The target is cell division protein FtsE from Campylobacterota.

Target sequence: MGVLVEAKSLYVGYKNEPIIRNANFKIYTKDFVFLTGVSGSGKTTIIKSLYGEVPVLKGSLNVGGIELNKIRKSKLSYLRKYLGVVFQDYKLIPEWTILKNVMLPMLIAGIDKKTAEEEAMKLLNKVKLSHKLDKFPAELSGGEQQRAAIARAIIHDPVMILADEPISGLDEYSANLVMELFIMANREKDITIMIASHSLPQTFNINYRQIHLEKGQVYELS

Starting minibinder sequence: RRRRDDDDDDDELSEDVLEMLADYLFIFGNPRGFFKVITDDLDDLSEEEKEELYKEFKEEYDDLKDDYFDNDDEDVDDRIMSMIRKFIRR

Computed backbone of the complex, before any changes:
């Protein structure tokens, strides 16, 4: 089991103001990690630091063998190719069908349309959206949109998915389907999962680790 | 290309969506595939017209590619998003 992410005495934040202070943690390949803490504790800041949007102020942050301190943009783009990011606001393209939204990463990678469509349909079927392929985001509930966004993040086979509050505001049924998709990605595709959440979801039969944030301090609880 | 009201914000794409598209465009480095995806729904253009439009897109992409990777943040991200907005709107 290899180390995928290592933070050593890590300070990250916005221009001269650290939000995360002296953080030490590791994420291993194939881990399933919940990053917990109250709103404003720094969860989004940690998520954004892992794909290089928020700079390292002090210490070190290594992702996939790549040091993010003062990283050049070309190296960062190389790293980002292997990351899937799921945002709280879905970021689906409203003028496109759900099927086209999910196909996007494969199409841009040069995969032919028929192959991309087949793979997208398999993922959407797994999340109970096979009957809504031709629908637009505005015709879907928040939970349905979130499942589509996660399918898009999975389809190009990243080594790690970073999800920021992916079940916030969803009913229990929708939250369970979203969590089942992350579990499938982790167990079947060996994708490392990090989910930022205010609290742990209820019962899922998985081995997970918990990293907790409180007032910019990082603690491992499991 | 038909506009309904005015030139600002009528395309309905948020800055966050445009940033994601820019990341996909430059991370995968496939301007032809990207262009096909964002113009697939343009029914009022012939294939010849789409090919001429692609040549414009490719020139802008090539001009922006080096600036994007040199980490020159002066207006580069805004220029990329403006390019994507221009071609996705038609």
């Amino acid at each position: 089991m290899g180390v995928l992410v290592e933070a050593k005495s890590l300070y990250v934040g916005y221009k001269n103001e650290p939000i995360i202070r002296n953080a030490n943690f590791k994420i291993y390949t194939k881990d399933f990690v919940f990053l917990t803490g109250v709103s404003g504790s720094g969860k989004t800041t940690i998520i954004k630091s892992l794909y290089g949007e928020v700079p390292v102020l002090k210490g070190s942050l290594n992702v996939g063998g790549i040091e993010l301190n003062k990283i050049r943009k070309s190296k960062l783009s190389y790293l980002r190719k292997y990351l899937g990011v799921v945002f709280q606001d879905y970021k689906l393209i409203p003028e496109w069908t759900i099927l086209k939204n999910v196909m996007l990463p494969m199409l841009i990678a040069g995969i032919d349309k028929k192959t991309a469509e087949e793979e997208a349909m398999k993922l959407l079927n797994k999340v109970k959206l096979s009957h809504k392929l031709d629908k637009f985001p505005a015709e879907l509930s928040g939970g349905e949109q979130q499942r589509a966004a996660i399918a898009r993040a999975i389809i190009h086979d990243p080594v790690m998915i970073l999800a920021d509050e992916p079940i916030s505001g969803l009913d229990e049924y929708s939250a369970n389907l979203v969590m089942e998709l992350f579990i499938m990605a982790n167990r079947e595709k060996d994708i490392t999962i990090m989910i930022a959440s205010h609290s742990l979801p209820q019962t899922f039969n998985i081995n997970y680790r918990q990293i907790h944030l409180e007032k910019g301090q990082v603690y491992e609880l499991s | 290309r038909r506009r309904r009201d005015d030139d600002d914000d009528d395309d309905e794409l948020s800055e966050d969506v445009l940033e994601m598209l820019a990341d996909y465009l430059f991370i995968f480095g496939n301007p032809r595939g990207f262009f096909k995806v964002i113009t697939d729904d343009l029914d009022d253009l012939s294939e010849e017209e789409k090919e001429e439009l692609y040549k414009e897109f490719k020139e802008e992409y090539d001009d922006l590619k080096d600036d994007y990777f040199d980490n020159d943040d002066e207006d580069v991200d805004d220029r990329i998003m403006s390019m994507i907005r221009k071609f996705i709107r038609r």

Every structure and binding effect described here is predicted by computation rather than measured.

Q: Would Glu12Ile, in a binder loop, make the binder better?

A: Probably not; it looks unchanged. Glu12 only grazes target Glu95, whereas isoleucine rests against target Pro94 to no evident benefit. The starting design remains the reference, the best design so far, on which each mutant is built.

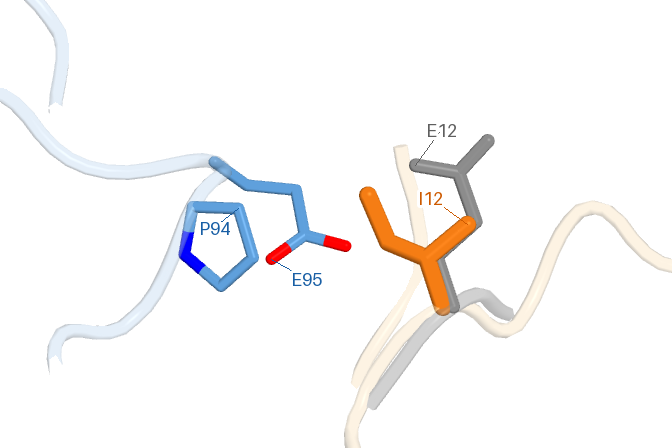
Glu12Ile near target Pro94 and Glu95, with the old side chain gray, the new one orange and target residues blue. Here and below, any dashes link polar atoms that lie close in one sampled model; a bond that most other predictions lack is treated as absent in the text.

Q: Could Asp16Ser/Tyr24Glu/Asn30Lys, in helix 1 and the following loop, cost the binder some of its grip?

A: Yes, the predicted grip loosens greatly, and the mutant cannot be placed reliably on the target. In the reference, Asp16 lies near target Asp89, Tyr24 covers target Leu104, Pro105 and Ile108, and Asn30 hydrogen-bonds to that isoleucine's backbone. Putting charged glutamate against a hydrophobic patch is a plausible cause, though no swap is isolated.

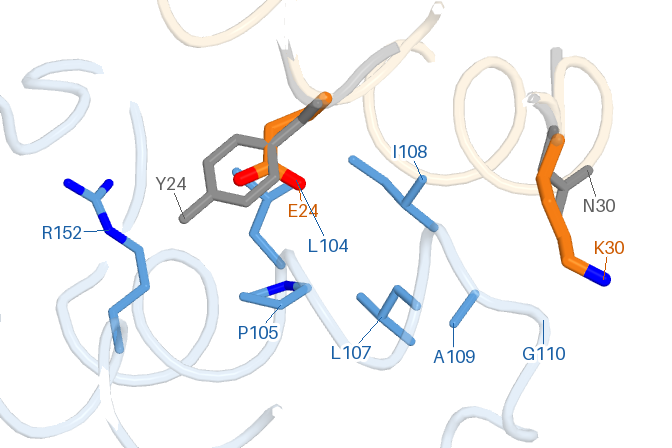
Tyr24Glu and Asn30Lys near target Leu104, Pro105 and Ile108.

Q: At your best estimate, does Glu12Met/Asp23Trp/Asp41Tyr strengthen, weaken or preserve binding?

A: Weakens it, by this prediction. Met12 finds no lasting partner. In helix 1, Trp23 lies against target Arg80 and Val85, where aspartate only brushed the arginine. Loop residue 41 trades a salt bridge with target Lys100 for contact with target Trp96. The added aromatic packing may not repay the lost charge pairing.

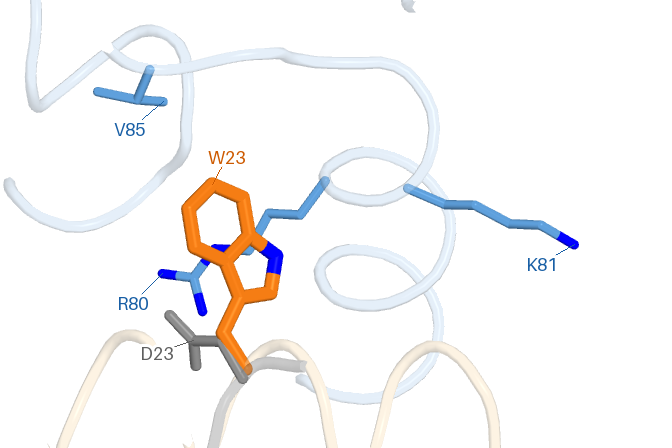
Asp23Trp near target Arg80, Lys81 and Val85.

Q: Does the loop swap Asn30Tyr compromise recognition of the target?

A: Yes, recognition is predicted to suffer. Asparagine's hydrogen bond to the backbone of target Ile108 gives way to a ring lying against target Ile108 and Gly110. A bulky side chain may suit this loop poorly, although the contacts do not settle why.

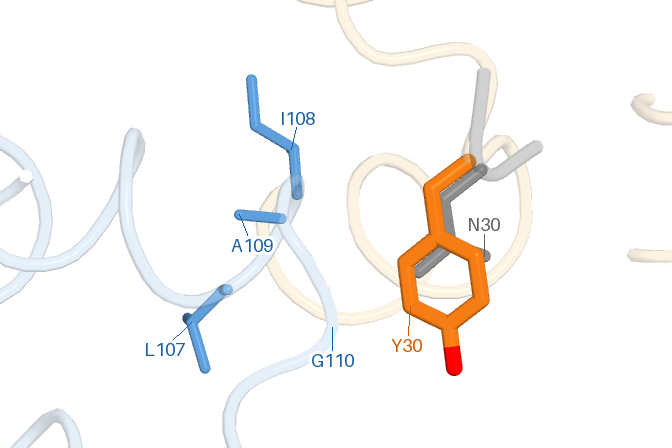
Asn30Tyr beside target residues Leu107 to Gly110.

Q: Would Gly33Ala, in helix 2, make the binder better?

A: Probably, yes. Glycine scarcely reaches target Leu107, while alanine sets a methyl group against target Ile108. This small hydrophobic contact may help, as may alanine's greater preference for helices. Binder Asn30 loses its hydrogen bond to the target backbone, so that bond appears dispensable. This mutant becomes the reference.

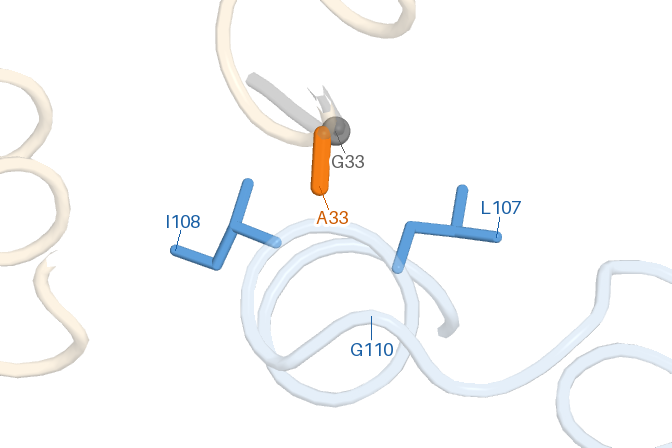
Gly33Ala near target Leu107, Ile108 and Gly110.

Q: Could Asp16Ser/Phe69Tyr, in helices 1 and 3, cost the binder some of its grip?

A: No, the modelled grip tightens. Asp16 puts a negative charge beside target Asp89, whereas serine hydrogen-bonds to it. Phe69 touches target Lys73 and Ser74, and tyrosine keeps only the latter contact. Replacing repulsion with a hydrogen bond seems the likelier explanation, but neither swap is tested alone. Both enter the reference.

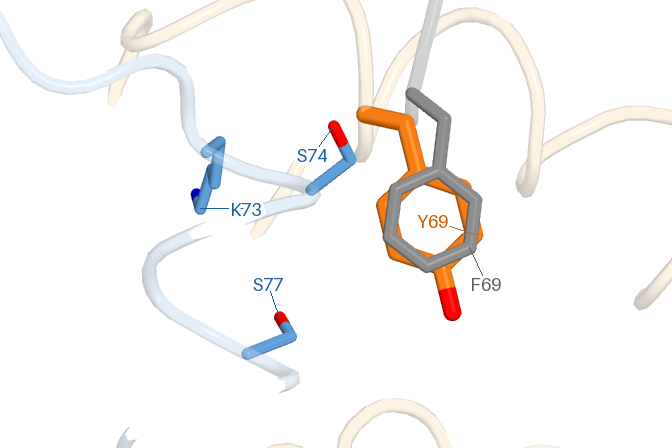
Phe69Tyr near target Lys73, Ser74 and Ser77.

Q: Would you estimate that Asp23Asn/Ile38Lys, in helices 1 and 2, strengthens, weakens or preserves binding?

A: Weakens it sharply, by this prediction, with no trustworthy bound arrangement left. In the reference, Asp23 skims target Tyr51 and Arg80, and Ile38 leans on target Trp96. The swaps remove a negative charge near an arginine and put a positive one into a hydrophobic contact. Either could contribute.

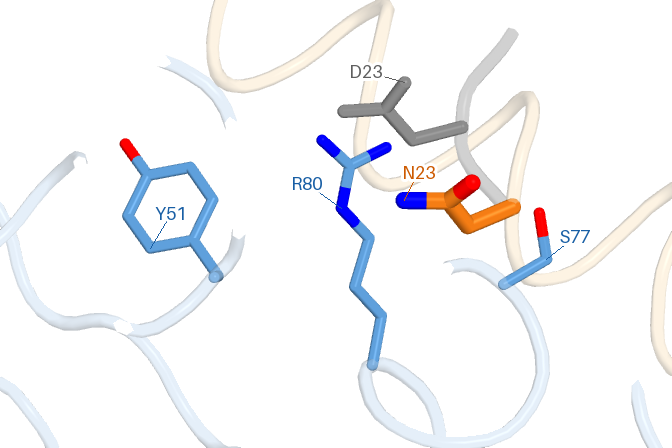
Asp23Asn near target Tyr51, Ser77 and Arg80.

Q: Does Val17Ile/Ile27Ser/Ile88Met compromise recognition of the target?

A: No, predicted recognition improves. In helix 1, the larger Ile17 keeps valine's contact with target Lys91 and also reaches target Ile93. Ser27, like the isoleucine it replaces, sits against target Arg80 and Lys81. In helix 4, Met88 settles onto target Trp96, which isoleucine hardly reached.

Elsewhere, binder Asp23 gains a salt bridge with target Arg80, perhaps given room by the smaller serine, while binder Val37 loses contact with target Ile108. The credit cannot be divided among the swaps, and all three join the reference.

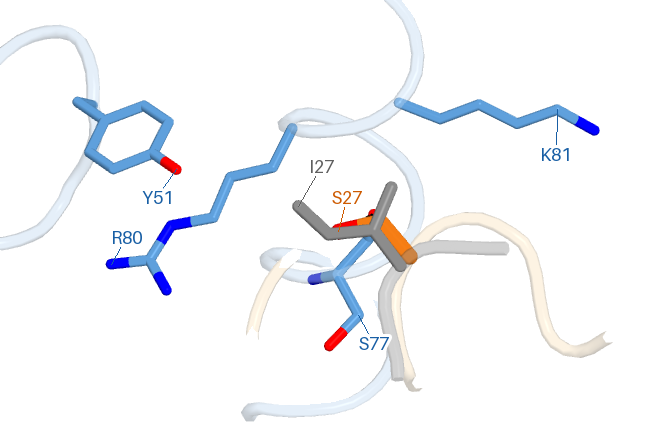
Ile27Ser near target Ser77, Arg80 and Lys81.

Q: Would Asp11Phe/Tyr24Met/Lys36Arg make the binder better?

A: Probably not; it looks unchanged. Loop residue 11, previously without a stable partner, now rests on target Glu95. Met24 covers target Leu104, Pro105 and Ile108 as tyrosine does, and position 36 in helix 2 has no lasting target contact with either side chain. The reference stands.

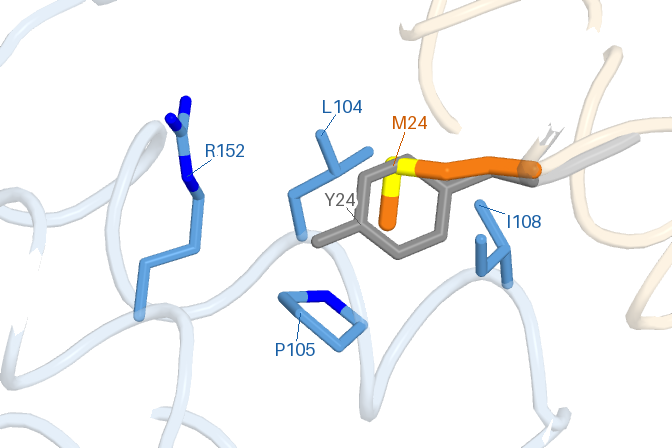
Tyr24Met near target Leu104, Pro105, Ile108 and Arg152.

Q: Could Ser27Leu/Asp41Met cost the binder some of its grip?

A: Yes, the computed grip loosens greatly, and no dependable model of the complex emerges. In the reference, Ser27 meets target Arg80 and Lys81, and Asp41 pairs with target Lys100. Methionine cannot form that salt bridge, which the poorer mutant containing Asp41Tyr also lacks. Leucine may fit badly too, but earlier designs accommodate isoleucine at 27, so size alone is an unlikely explanation.

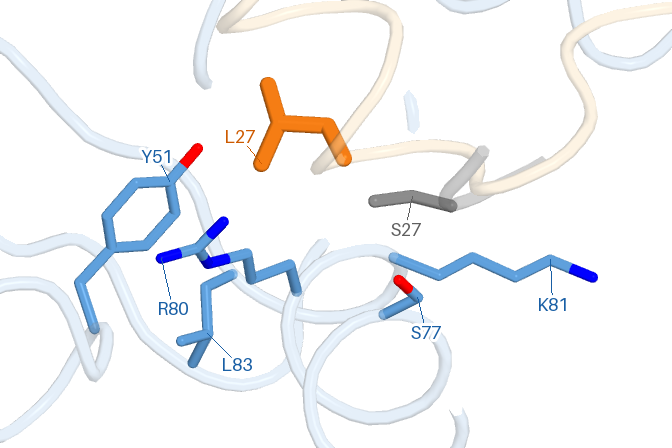
Ser27Leu, with the mutant laid onto the reference's pose, near target Ser77, Arg80 and Lys81.

Q: What is your best estimate for Ser16Thr/Ser27Asp/Phe28Gln, all in helix 1: is binding strengthened, weakened or preserved?

A: Greatly weakened, by this prediction, and the binder shifts position. Ser16's hydrogen bonds with target Asp89 and Lys91 give way to threonine contacts with target Tyr51, Glu53 and Phe87, including hydrogen bonding to the glutamate. Asp27 forms a salt bridge with target Lys81. Gln28 hydrogen-bonds to the backbone of target Ile108, replacing a ring nestled among target Lys81, Ile108, Ala109 and His156.

Binder Glu19 gains a salt bridge with target Arg80, but binder Met20 leaves target Lys91 and Arg152 for Leu104, and binder Tyr24 loses target Pro105. The new polar contacts apparently cannot replace the original packing, though no single swap can be blamed.

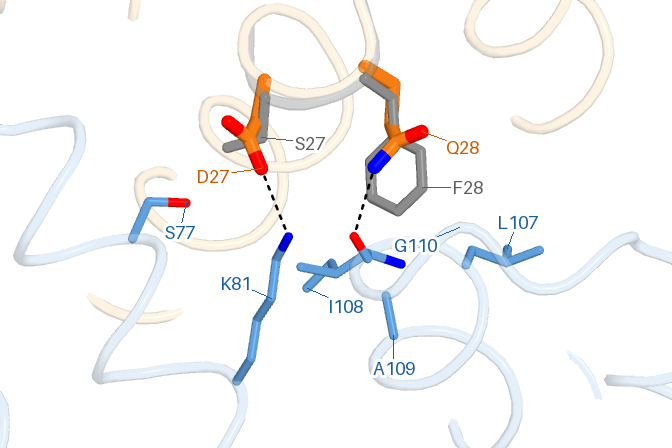
Phe28Gln and Ser27Asp, with the reference laid onto the mutant's pose, near target Lys81, Ile108 and Ala109.

Q: Does Asp11Phe alone compromise recognition of the target?

A: No, recognition is predicted to be about the same. Aspartate has no stable target contact, and phenylalanine here merely brushes target Glu95. This loop position seems too peripheral to matter much, and the swap is not kept.

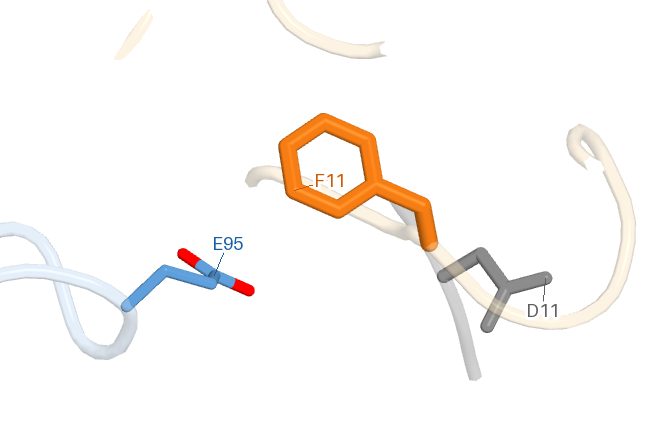
Asp11Phe near target Glu95.

Q: Would Val37Ala/Ile80Val, in helices 2 and 4, make the binder better?

A: Probably not; it looks unchanged. Ala37 loses valine's contact with target Trp96 but keeps target Leu107 and a backbone hydrogen bond with target Lys100, which may be enough. Position 80 has no lasting target contact before or after. The reference stays.

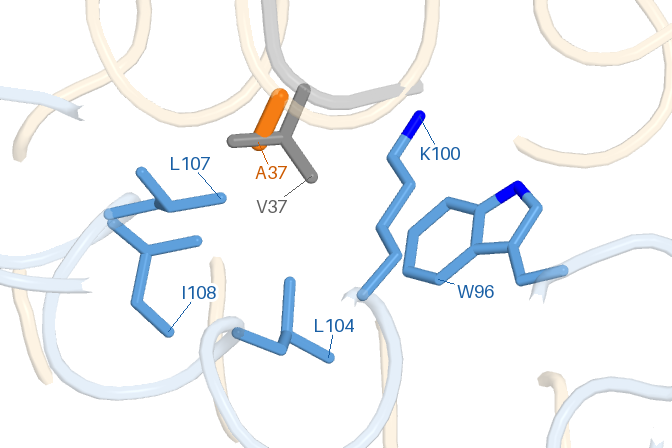
Val37Ala near target Trp96, Lys100 and Leu107.

Q: Could Tyr24Met alone cost the binder some of its grip?

A: No, the predicted grip stays much as before. Methionine preserves the contacts with target Leu104, Pro105 and Ile108, and binder Val37 regains contact with that isoleucine. The patch seems to need hydrophobic cover rather than tyrosine's particular ring or hydroxyl. The reference keeps Tyr24.

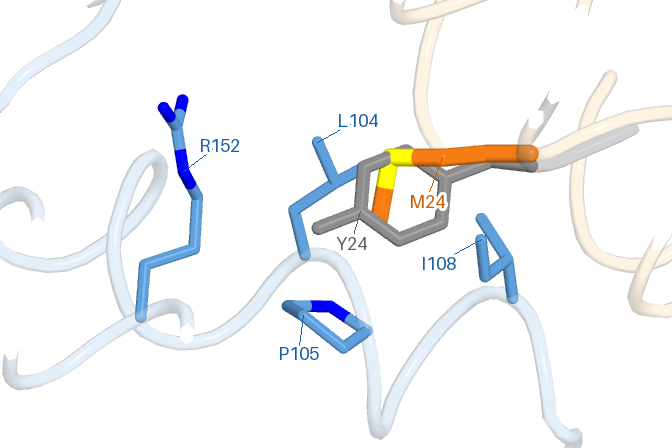
Tyr24Met beside target Leu104, Pro105 and Ile108.

Q: By your estimate, does Asp9Glu/Phe26Met/Val37Ala strengthen, weaken or preserve binding?

A: Preserves it, by this prediction. Loop residue 9 has no stable target partner either way, and residue 26 in helix 1 only skims target Ser77 as either side chain. Ala37 again gives up target Trp96 while retaining target Lys100 and Leu107. Little changes at the interface, and nothing is carried forward.

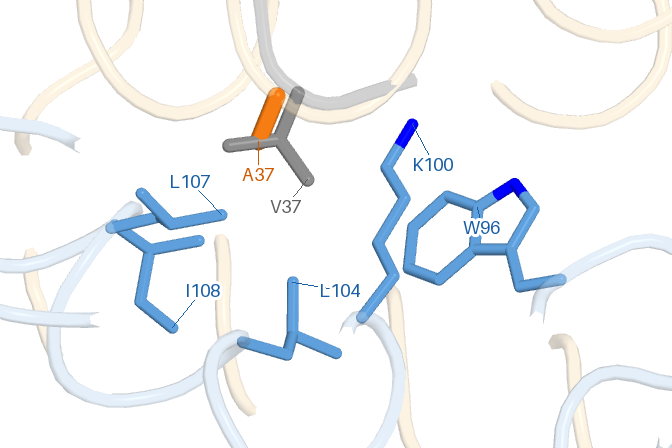
Val37Ala with target Trp96, Lys100, Leu104 and Leu107.

Q: Does Val37Ala/Lys86Arg compromise recognition of the target?

A: No, computed recognition is essentially unaffected. Position 86 in helix 4 stays positive and without a steady target partner. Ala37 once more holds target Lys100 and Leu107, suggesting that valine's extra reach to target Trp96 is dispensable. The reference is unchanged.

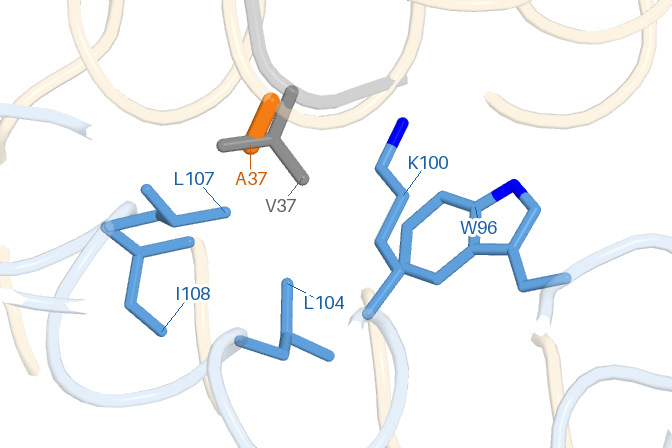
Val37Ala among target Trp96, Lys100, Leu107 and Ile108.

The best design overall carries Asp16Ser/Val17Ile/Ile27Ser/Gly33Ala/Phe69Tyr/Ile88Met. It is predicted to be far better than the starting binder, with a confidently modelled interface.

Final sequence: RRRRDDDDDDDELSESILEMLADYLFSFGNPRAFFKVITDDLDDLSEEEKEELYKEFKEEYDDLKDDYYDNDDEDVDDRIMSMIRKFMRR

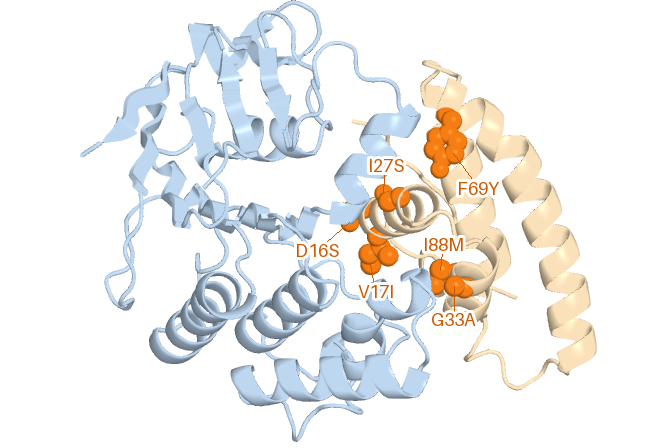
The final complex, with the target pale blue, the binder pale orange and side chains that differ from the start as orange spheres.

For this target, the predictions favor hydrophobic cover over its Leu104, Pro105, Leu107, Ile108 and Ala109. The binder supplies this with tyrosine or methionine at 24, phenylalanine at 28 and 34, alanine at 33, and valine or alanine at 37. Binder Ile17 and Leu21 extend the cover to target Ile93, binder Ile38 and Met88 meet target Trp96, and binder Met20 lies against target Lys91 and Arg152.

Around that core, the favored design pairs binder Asp23, Asp40, Asp41 and Asp77 with target Arg80, Lys113, Lys100 and Lys73, respectively. It has small, neutral serines at 16 and 27, and tyrosines at 68 and 69 against the target helix bearing Lys73 and Ser74.

The predictions disfavor tyrosine at binder position 30. Less certainly, since the swaps come in groups, they argue against a negative charge facing target Asp89, charged or strongly polar side chains at binder positions 24, 28 and 38, and giving up binder Asp23 or Asp41.